The target was N-(5'-phosphoribosyl)anthranilate isomerase from Aminomonas paucivorans.

Target sequence: MTRVKVCGLTRREDALLAAELGADALGFLLAPSPRRVSLGTVEALVRDLPPRALRVGVVVDPTPEEREEIRASGLFDVLQFHGREAPEDLSVPGLRAWKALAVRGPADLDRLEAYGNADAFVLDGGTPGRGGTGIPFDWSLLRGRPSPRPFLLAGGLGPENLRVALERVRPWGVDLNSGVESAPGIKDGEKLRRAFAAVRDFDARQDEMRREQTERRERGEAS

Starting minibinder sequence: MSERFDRMSARELEEEIQRLAARLANDPKKLESIFARGFRERQENPGMSRRERLRRLAEALEAAL

Backbone model:
Amino acid sequence: MTRVKVCGLTRREDALLAAELGADALGFLLAPSPRRVSLGTVEALVRDLPPRALRVGVVVDPTPEEREEIRASGLFDVLQFHGREAPEDLSVPGLRAWKALAVRGPADLDRLEAYGNADAFVLDGGTPGRGGTGIPFDWSLLRGRPSPRPFLLAGGLGPENLRVALERVRPWGVDLNSGVESAPGIKDGEKLRRAFAAVRDFDARQDEMRREQTERRERGEAS
Amino acid sequence: MSERFDRMSARELEEEIQRLAARLANDPKKLESIFARGFRERQENPGMSRRERLRRLAEALEAAL
């Protein structure tokens, strides 16, 4: 079952809708960003949310003091490191670590091998929100290259491209941010619903294909 | 060039960046473009210090006001 993260949350109603739709992770930007929120804001956003999803704090090159402040807040299950952090900087007691990386070529993927201590990766097509061309990274770069950890596919994913992305990449999960927004930090409820539906439709097709394959093997075994 | 950013710590620059971004809130496309460009520059220049990245981002935001 494909995991769904909704990132860049700034409003309670958006966090609630994402949780209601069954998000596996809710992401909050703690570093400078149009979507940045304070720890106090995160507390208000996650208060009494049901059902529980992983709460992900997104950081960029945090200092040891900043990592400890975030840990001590008790607000997060995961830190997602989006900067140039050394592998040893991912160790924060009591928190899982996700390492995010912009993929522009094979050399970027080679860097992931140093991050064996990450619990998962977040792979982005280079420039969030489009960097002049707006083209996602070449997903063929992942072909024949097993990832040492589960990964979420990120970078402008939304209703218009999720089916193709899922069919071609088969990621552990997807990370939804700008592709499901009406403005930076403001989720579009219709885009969110359509994005979740696209993921669930893909999962249902995969389950159907697996059942059909199992049934063929069982008939073959009986013959 | 803005010499005031030269005197700010990384933490002070982060606070200033958010204040400058708030002043651009009515132009969300420009705001997104500036932050996206800063993200690209960080990826292309892995030796750039965190403080220097923040300084350049603050300068870009101020120039857009």

All structures and changes in binding described here were computed, and none was measured experimentally.

## Mutant 1

Methionine in place of the binder's Gln43 was predicted to leave the stability of the complex essentially unchanged. Glutamine had rested against target Ala102, whereas methionine leaned on target Arg84, and binder Arg42 gained a salt bridge to target Asp61. The parent sequence was kept.

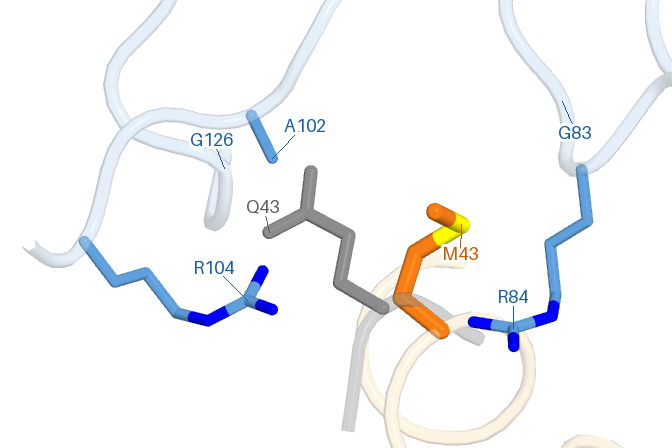
Methionine in place of Gln43 near target Ala102 and Arg84, with the old side chain gray, the new one orange and target residues blue. Here and below, any dashes link polar atoms that lie close in one sampled model; the text follows the consensus of the predictions, so the two can differ.

## Mutant 2

Arginine in place of Glu14 and phenylalanine in place of Gln18 were together predicted to destabilize the complex severely. No reliable binding arrangement emerged, and both edits were dropped. Gln18 had hydrogen-bonded to the backbone of target Ser33, which phenylalanine's side chain cannot do, while Glu14 had lain against target Pro32.

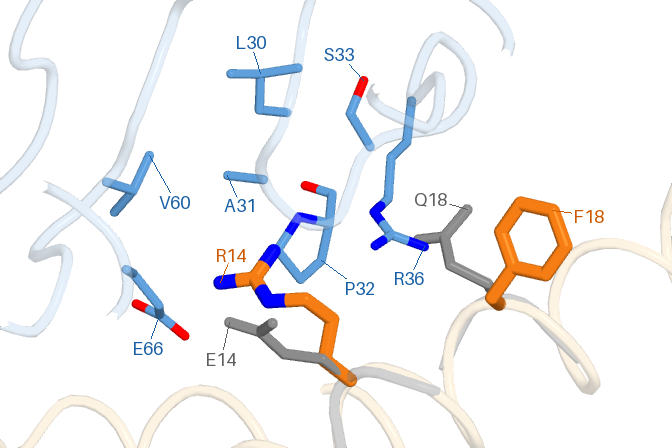
Arginine at 14 and phenylalanine at 18, superimposed on the parent pose near target Pro32, Ser33, Arg36 and Glu66.

## Mutant 3

With methionine in place of Gln18 and tyrosine in place of Phe35, the predicted complex was greatly destabilized. The binder's placement became uncertain. Methionine removed the hydrogen-bonding amide, and tyrosine added a hydroxyl to a ring that had fitted against target Pro32, Ser33 and Pro34. Either could have been responsible, and neither was kept.

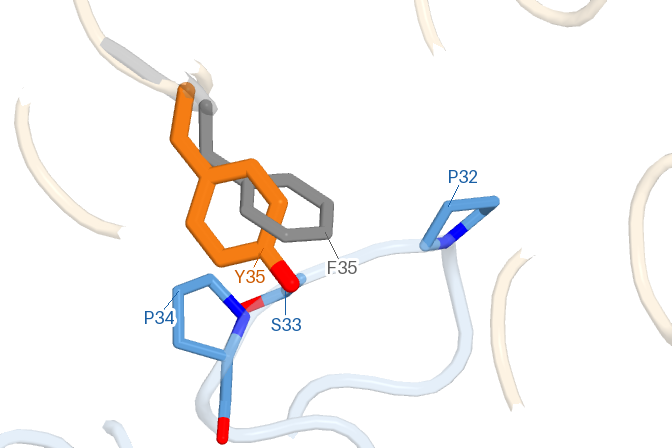
Tyrosine in place of Phe35, overlaid on the parent pose beside target Pro32, Ser33 and Pro34.

## Mutant 4

Aspartate in place of Glu14, with methionine in place of Gln18, was predicted to destabilize the complex sharply. The mutant had no dependable pose and was discarded. Every replacement of Gln18 had fared badly, suggesting that its hydrogen bond mattered, although it was never edited alone.

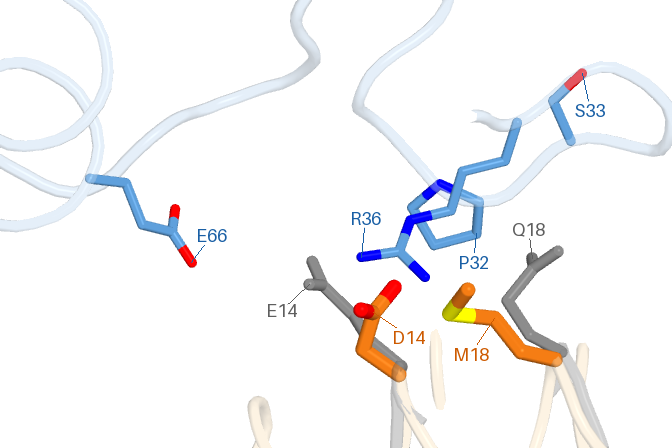
Aspartate at 14 and methionine at 18, placed on the parent pose near target Pro32, Ser33, Arg36 and Glu66.

## Mutant 5

Tyrosine in place of Arg11 and leucine in place of Phe35 brought a large predicted destabilization. Docking became unreliable, and the parent sequence stood. Arg11 had only grazed target Glu66 and Glu69, so losing the broad Phe35 ring from the target's Pro32–Pro34 loop seemed the likelier cause.

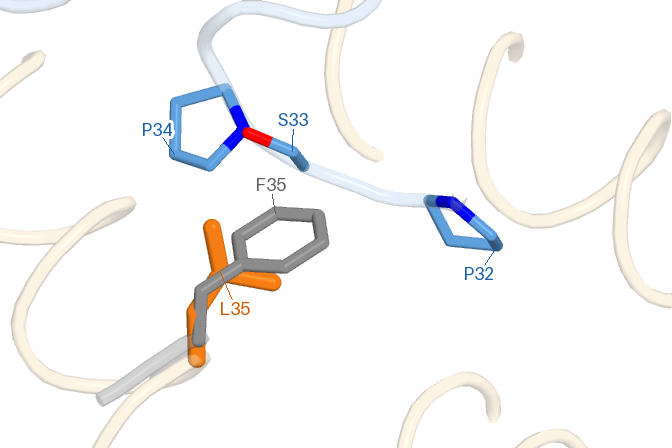
Leucine in place of Phe35, superimposed on the parent pose at target Pro32, Ser33 and Pro34.

## Mutant 6

Arginine in place of Glu32, plus lysine in place of Arg42, was predicted to destabilize the complex heavily. No convincing pose was found, and the pair was dropped. Glu32 had formed a salt bridge with target Arg35, so reversing its charge plausibly turned attraction into repulsion, though the lysine may also have contributed.

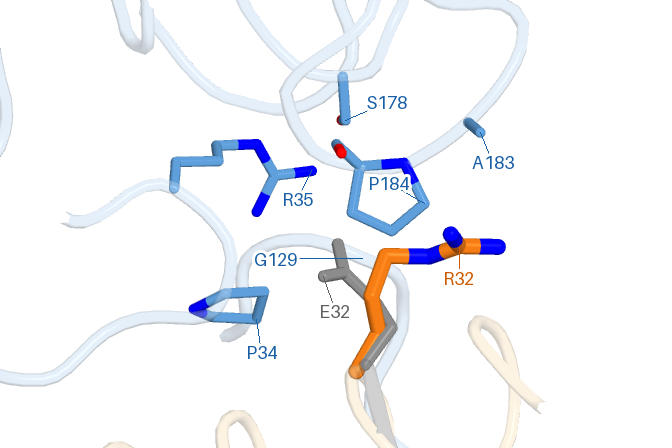
Arginine in place of Glu32, overlaid on the parent pose near target Arg35 and Pro184.

## Mutant 7

Tyrosine in place of Arg42 was predicted to stabilize the complex greatly. Arginine had lain against target Val60. Tyrosine hydrogen-bonded to target Asp61, packed against Asp61 and Arg84, and made a backbone hydrogen bond with Arg84. A rigid ring with a polar tip apparently suited this partly charged surface.

Nearby, binder Asn45 and Pro46 gained backbone hydrogen bonds with target Arg84, while binder Arg53 lost its salt bridge to target Asp61. This mutant became the parent sequence.

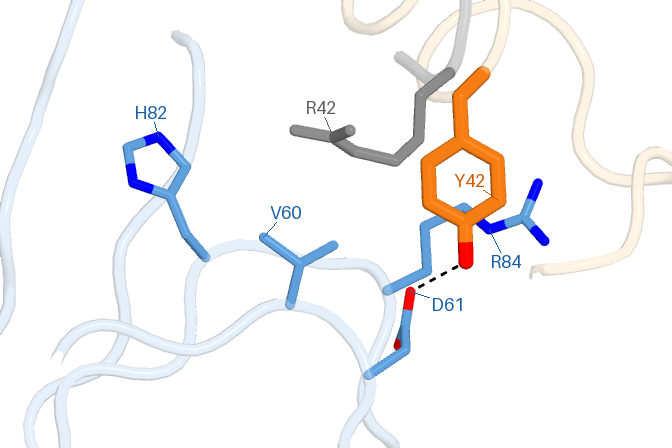
Tyrosine in place of Arg42 among target Val60, Asp61, His82 and Arg84.

## Mutant 8

Proline in place of Ala10 and histidine in place of Phe39 were predicted to stabilize the complex. Histidine preserved phenylalanine's packing against target Val60 and His82 and added a hydrogen bond to the His82 backbone. Position 10 made no lasting target contact either way, so histidine offered the more visible explanation, but a structural effect of proline remained possible. Both edits entered the parent sequence.

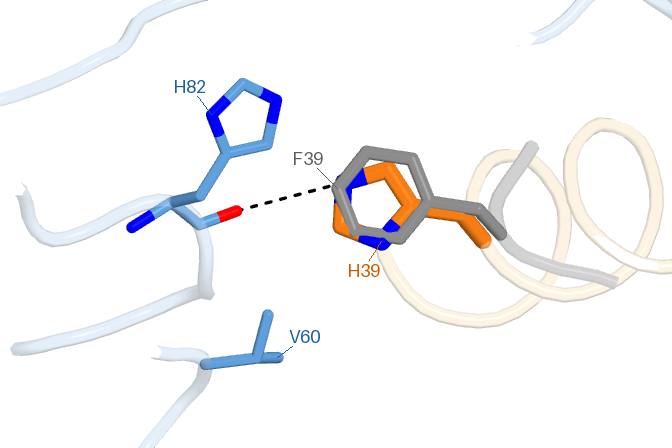
Histidine in place of Phe39 beside target Val60 and His82.

## Mutant 9

Lysine in place of Arg11 and lysine in place of Ala36 made no appreciable difference to predicted stability. Arg11 had by then formed a salt bridge with target Glu69, and its loss suggested that this contact was dispensable. Position 36 had no persistent target contact before or after. Neither edit was adopted.

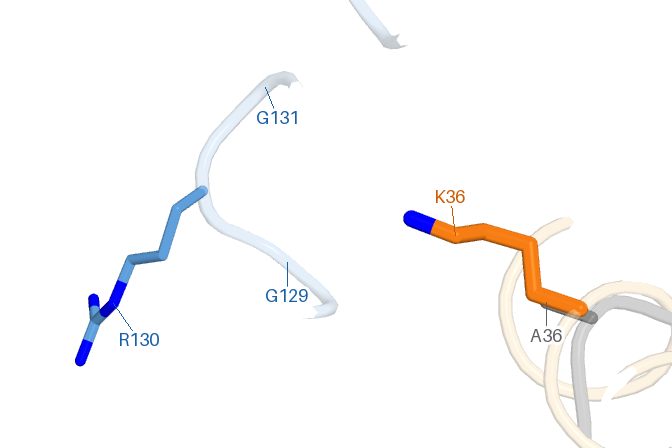
Lysine in place of Ala36 near target Gly129, Arg130 and Gly131.

## Mutant 10

Isoleucine in place of Arg11, combined with alanine in place of Glu32, was predicted to destabilize the complex severely. The binder lacked a trustworthy pose, and the edits were dropped. Since the bridge from Arg11 had seemed expendable, suspicion fell on alanine, which could not pair with target Arg35.

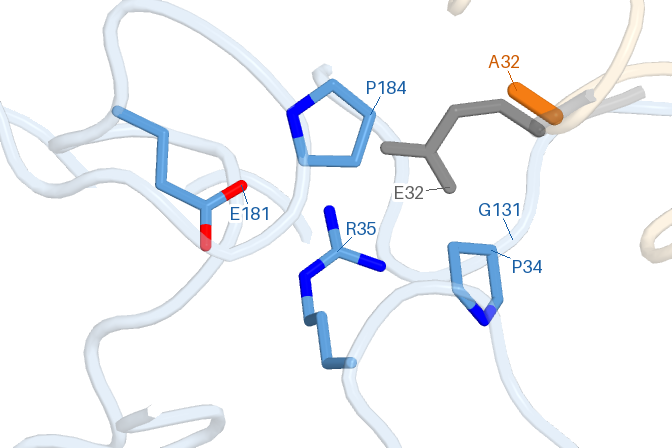
Alanine in place of Glu32, set onto the parent pose near target Arg35, Glu181 and Pro184.

## Mutant 11

Glutamine in place of the binder's Ser33 was predicted to be neutral for the complex. Neither side chain engaged the target consistently, and the parent sequence stayed.

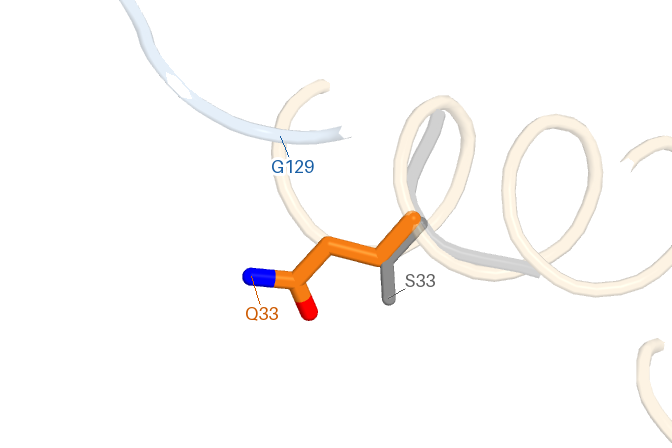
Glutamine in place of binder Ser33, with target Gly129.

## Mutant 12

A large destabilization was predicted for arginine in place of Glu14 with aspartate in place of Glu32. Yet arginine replaced a like-charge encounter with target Glu66 by a salt bridge, and aspartate still reached target Arg35 and Pro184. The contacts did not explain the outcome, and neither edit was retained.

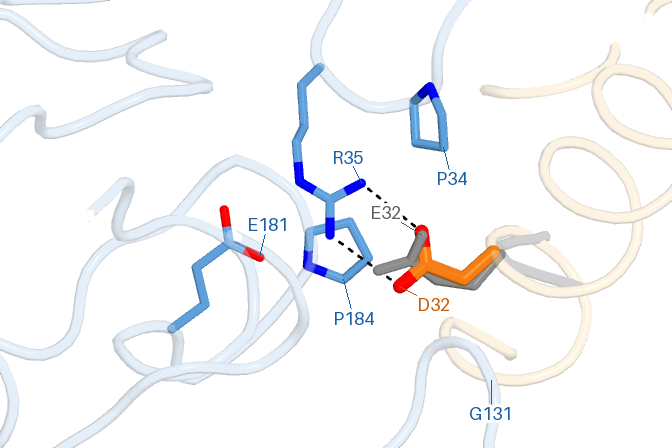
Aspartate in place of Glu32 near target Arg35, Glu181 and Pro184.

## Mutant 13

Proline in place of Gln43 and glutamine in place of Arg53 were predicted to destabilize the complex. Gln43 had packed against target Gly83 and hydrogen-bonded to the His82 backbone, whereas proline only brushed target Arg84. Binder His39 also lost its hydrogen bond to target His82, and binder Arg50 its bridge to target Glu66. Proline may have distorted the helix, as Arg53 had little contact to lose. The mutant was set aside.

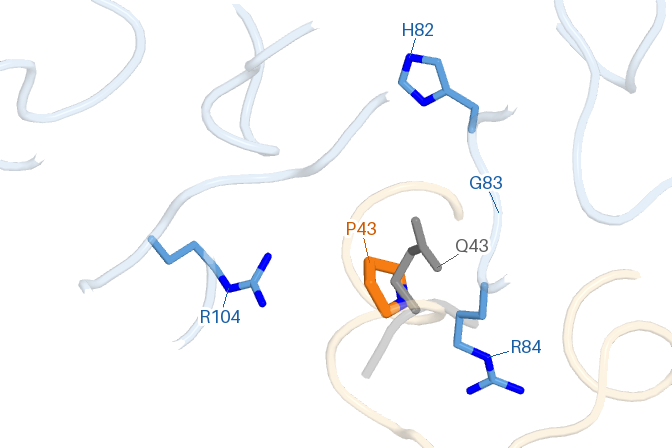
Proline in place of Gln43 near target His82, Gly83 and Arg84.

## Mutant 14

With arginine in place of Glu32 and phenylalanine in place of Leu54, the complex was predicted to be far less stable. Arg32 sat near the like-charged target Arg35, without the former salt bridge or Pro184 packing. That probably outweighed phenylalanine's closer contact with target Pro32. Both edits were discarded.

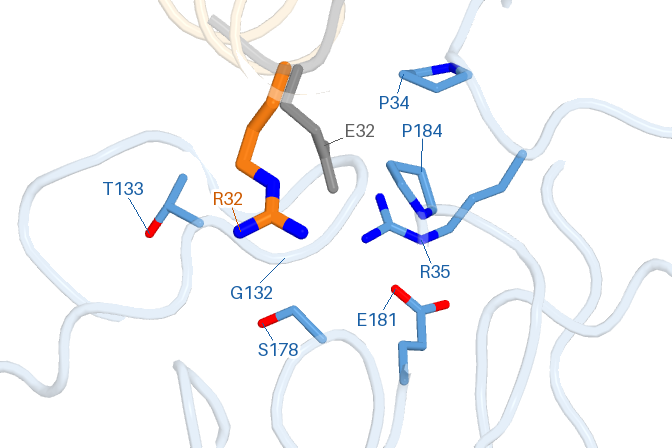
Arginine in place of Glu32 near target Arg35, Glu181 and Pro184.

## Mutant 15

Methionine in place of Gln43 and tyrosine in place of Leu54 were predicted to stabilize the complex. Methionine gave up the hydrogen bond to target His82 but lay against both Gly83 and Arg84. Tyrosine packed against target Pro32, which leucine had scarcely reached, and aromatic rings often pair well with proline.

Binder Glu14 also gained a salt bridge to target Arg36, and binder Arg50 a hydrogen bond to the target's Asp61 backbone. Methionine alone had been neutral, but in an earlier parent, so the credit could not be divided. Both edits joined the parent sequence.

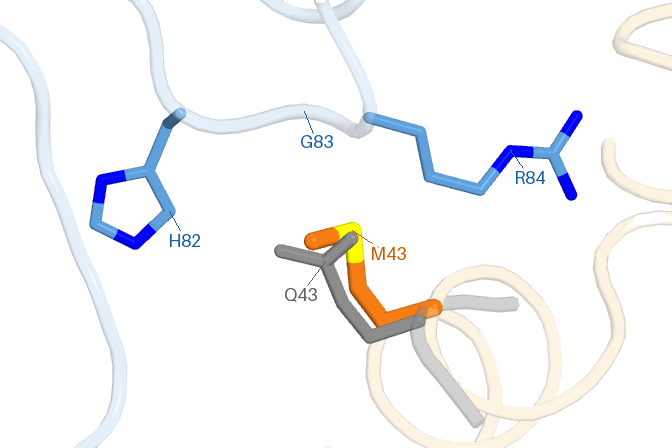
Methionine in place of Gln43 beside target His82, Gly83 and Arg84.

## Mutant 16

Asparagine in place of Ala36, with tyrosine in place of Glu44, was predicted to destabilize the complex. Tyrosine traded the salt bridge with target Arg104 for simple packing, and binder Glu14 lost its bridge to target Arg36. Position 36 of the binder still made no regular contact, so the lost charge pairs seemed the likelier cause. The parent sequence was unchanged.

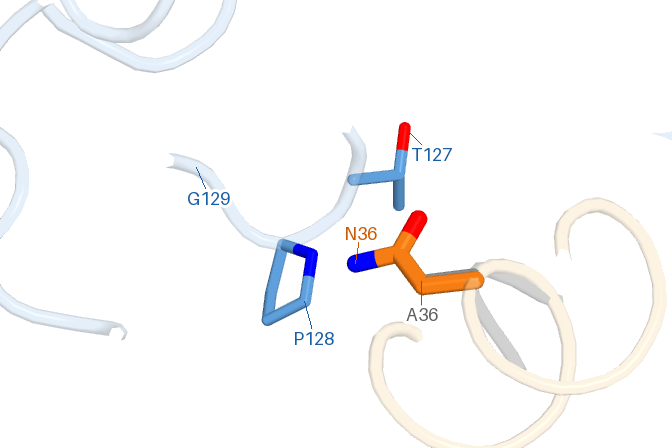
Asparagine in place of Ala36 near target Thr127, Pro128 and Gly129.

## What the predictions favored

Mutant 15 was the best design overall, carrying Pro10, His39, Tyr42, Met43 and Tyr54. Its predicted complex was confidently placed and much more stable than the starting one.

Final sequence: MSERFDRMSPRELEEEIQRLAARLANDPKKLESIFARGHREYMENPGMSRRERYRRLAEALEAAL

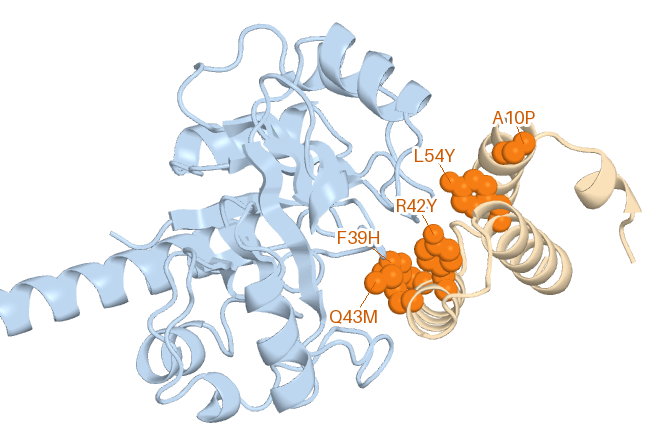
The final complex, with the target pale blue, the binder pale orange and side chains that differ from the start as orange spheres.

The predictions favored aromatic residues against the target's loops. Tyrosine at binder position 42, meeting target Asp61 and Arg84, was the only gain isolated to one edit. The best design also had a hydrogen-bonding ring at 39 for target His82, phenylalanine at 35 and tyrosine at 54 around target Pro32, and a flexible side chain at 43 along target Gly83 and Arg84.

They also favored keeping binder Gln18 for the target's Ser33 backbone, and glutamates at binder positions 14, 32 and 44 for target Arg36, Arg35 and Arg104. On the evidence of paired edits, the changes to avoid were replacing those residues or Phe35, placing positive charge opposite target Arg35, and putting proline at binder position 43. An added salt bridge did not by itself guarantee better predicted binding.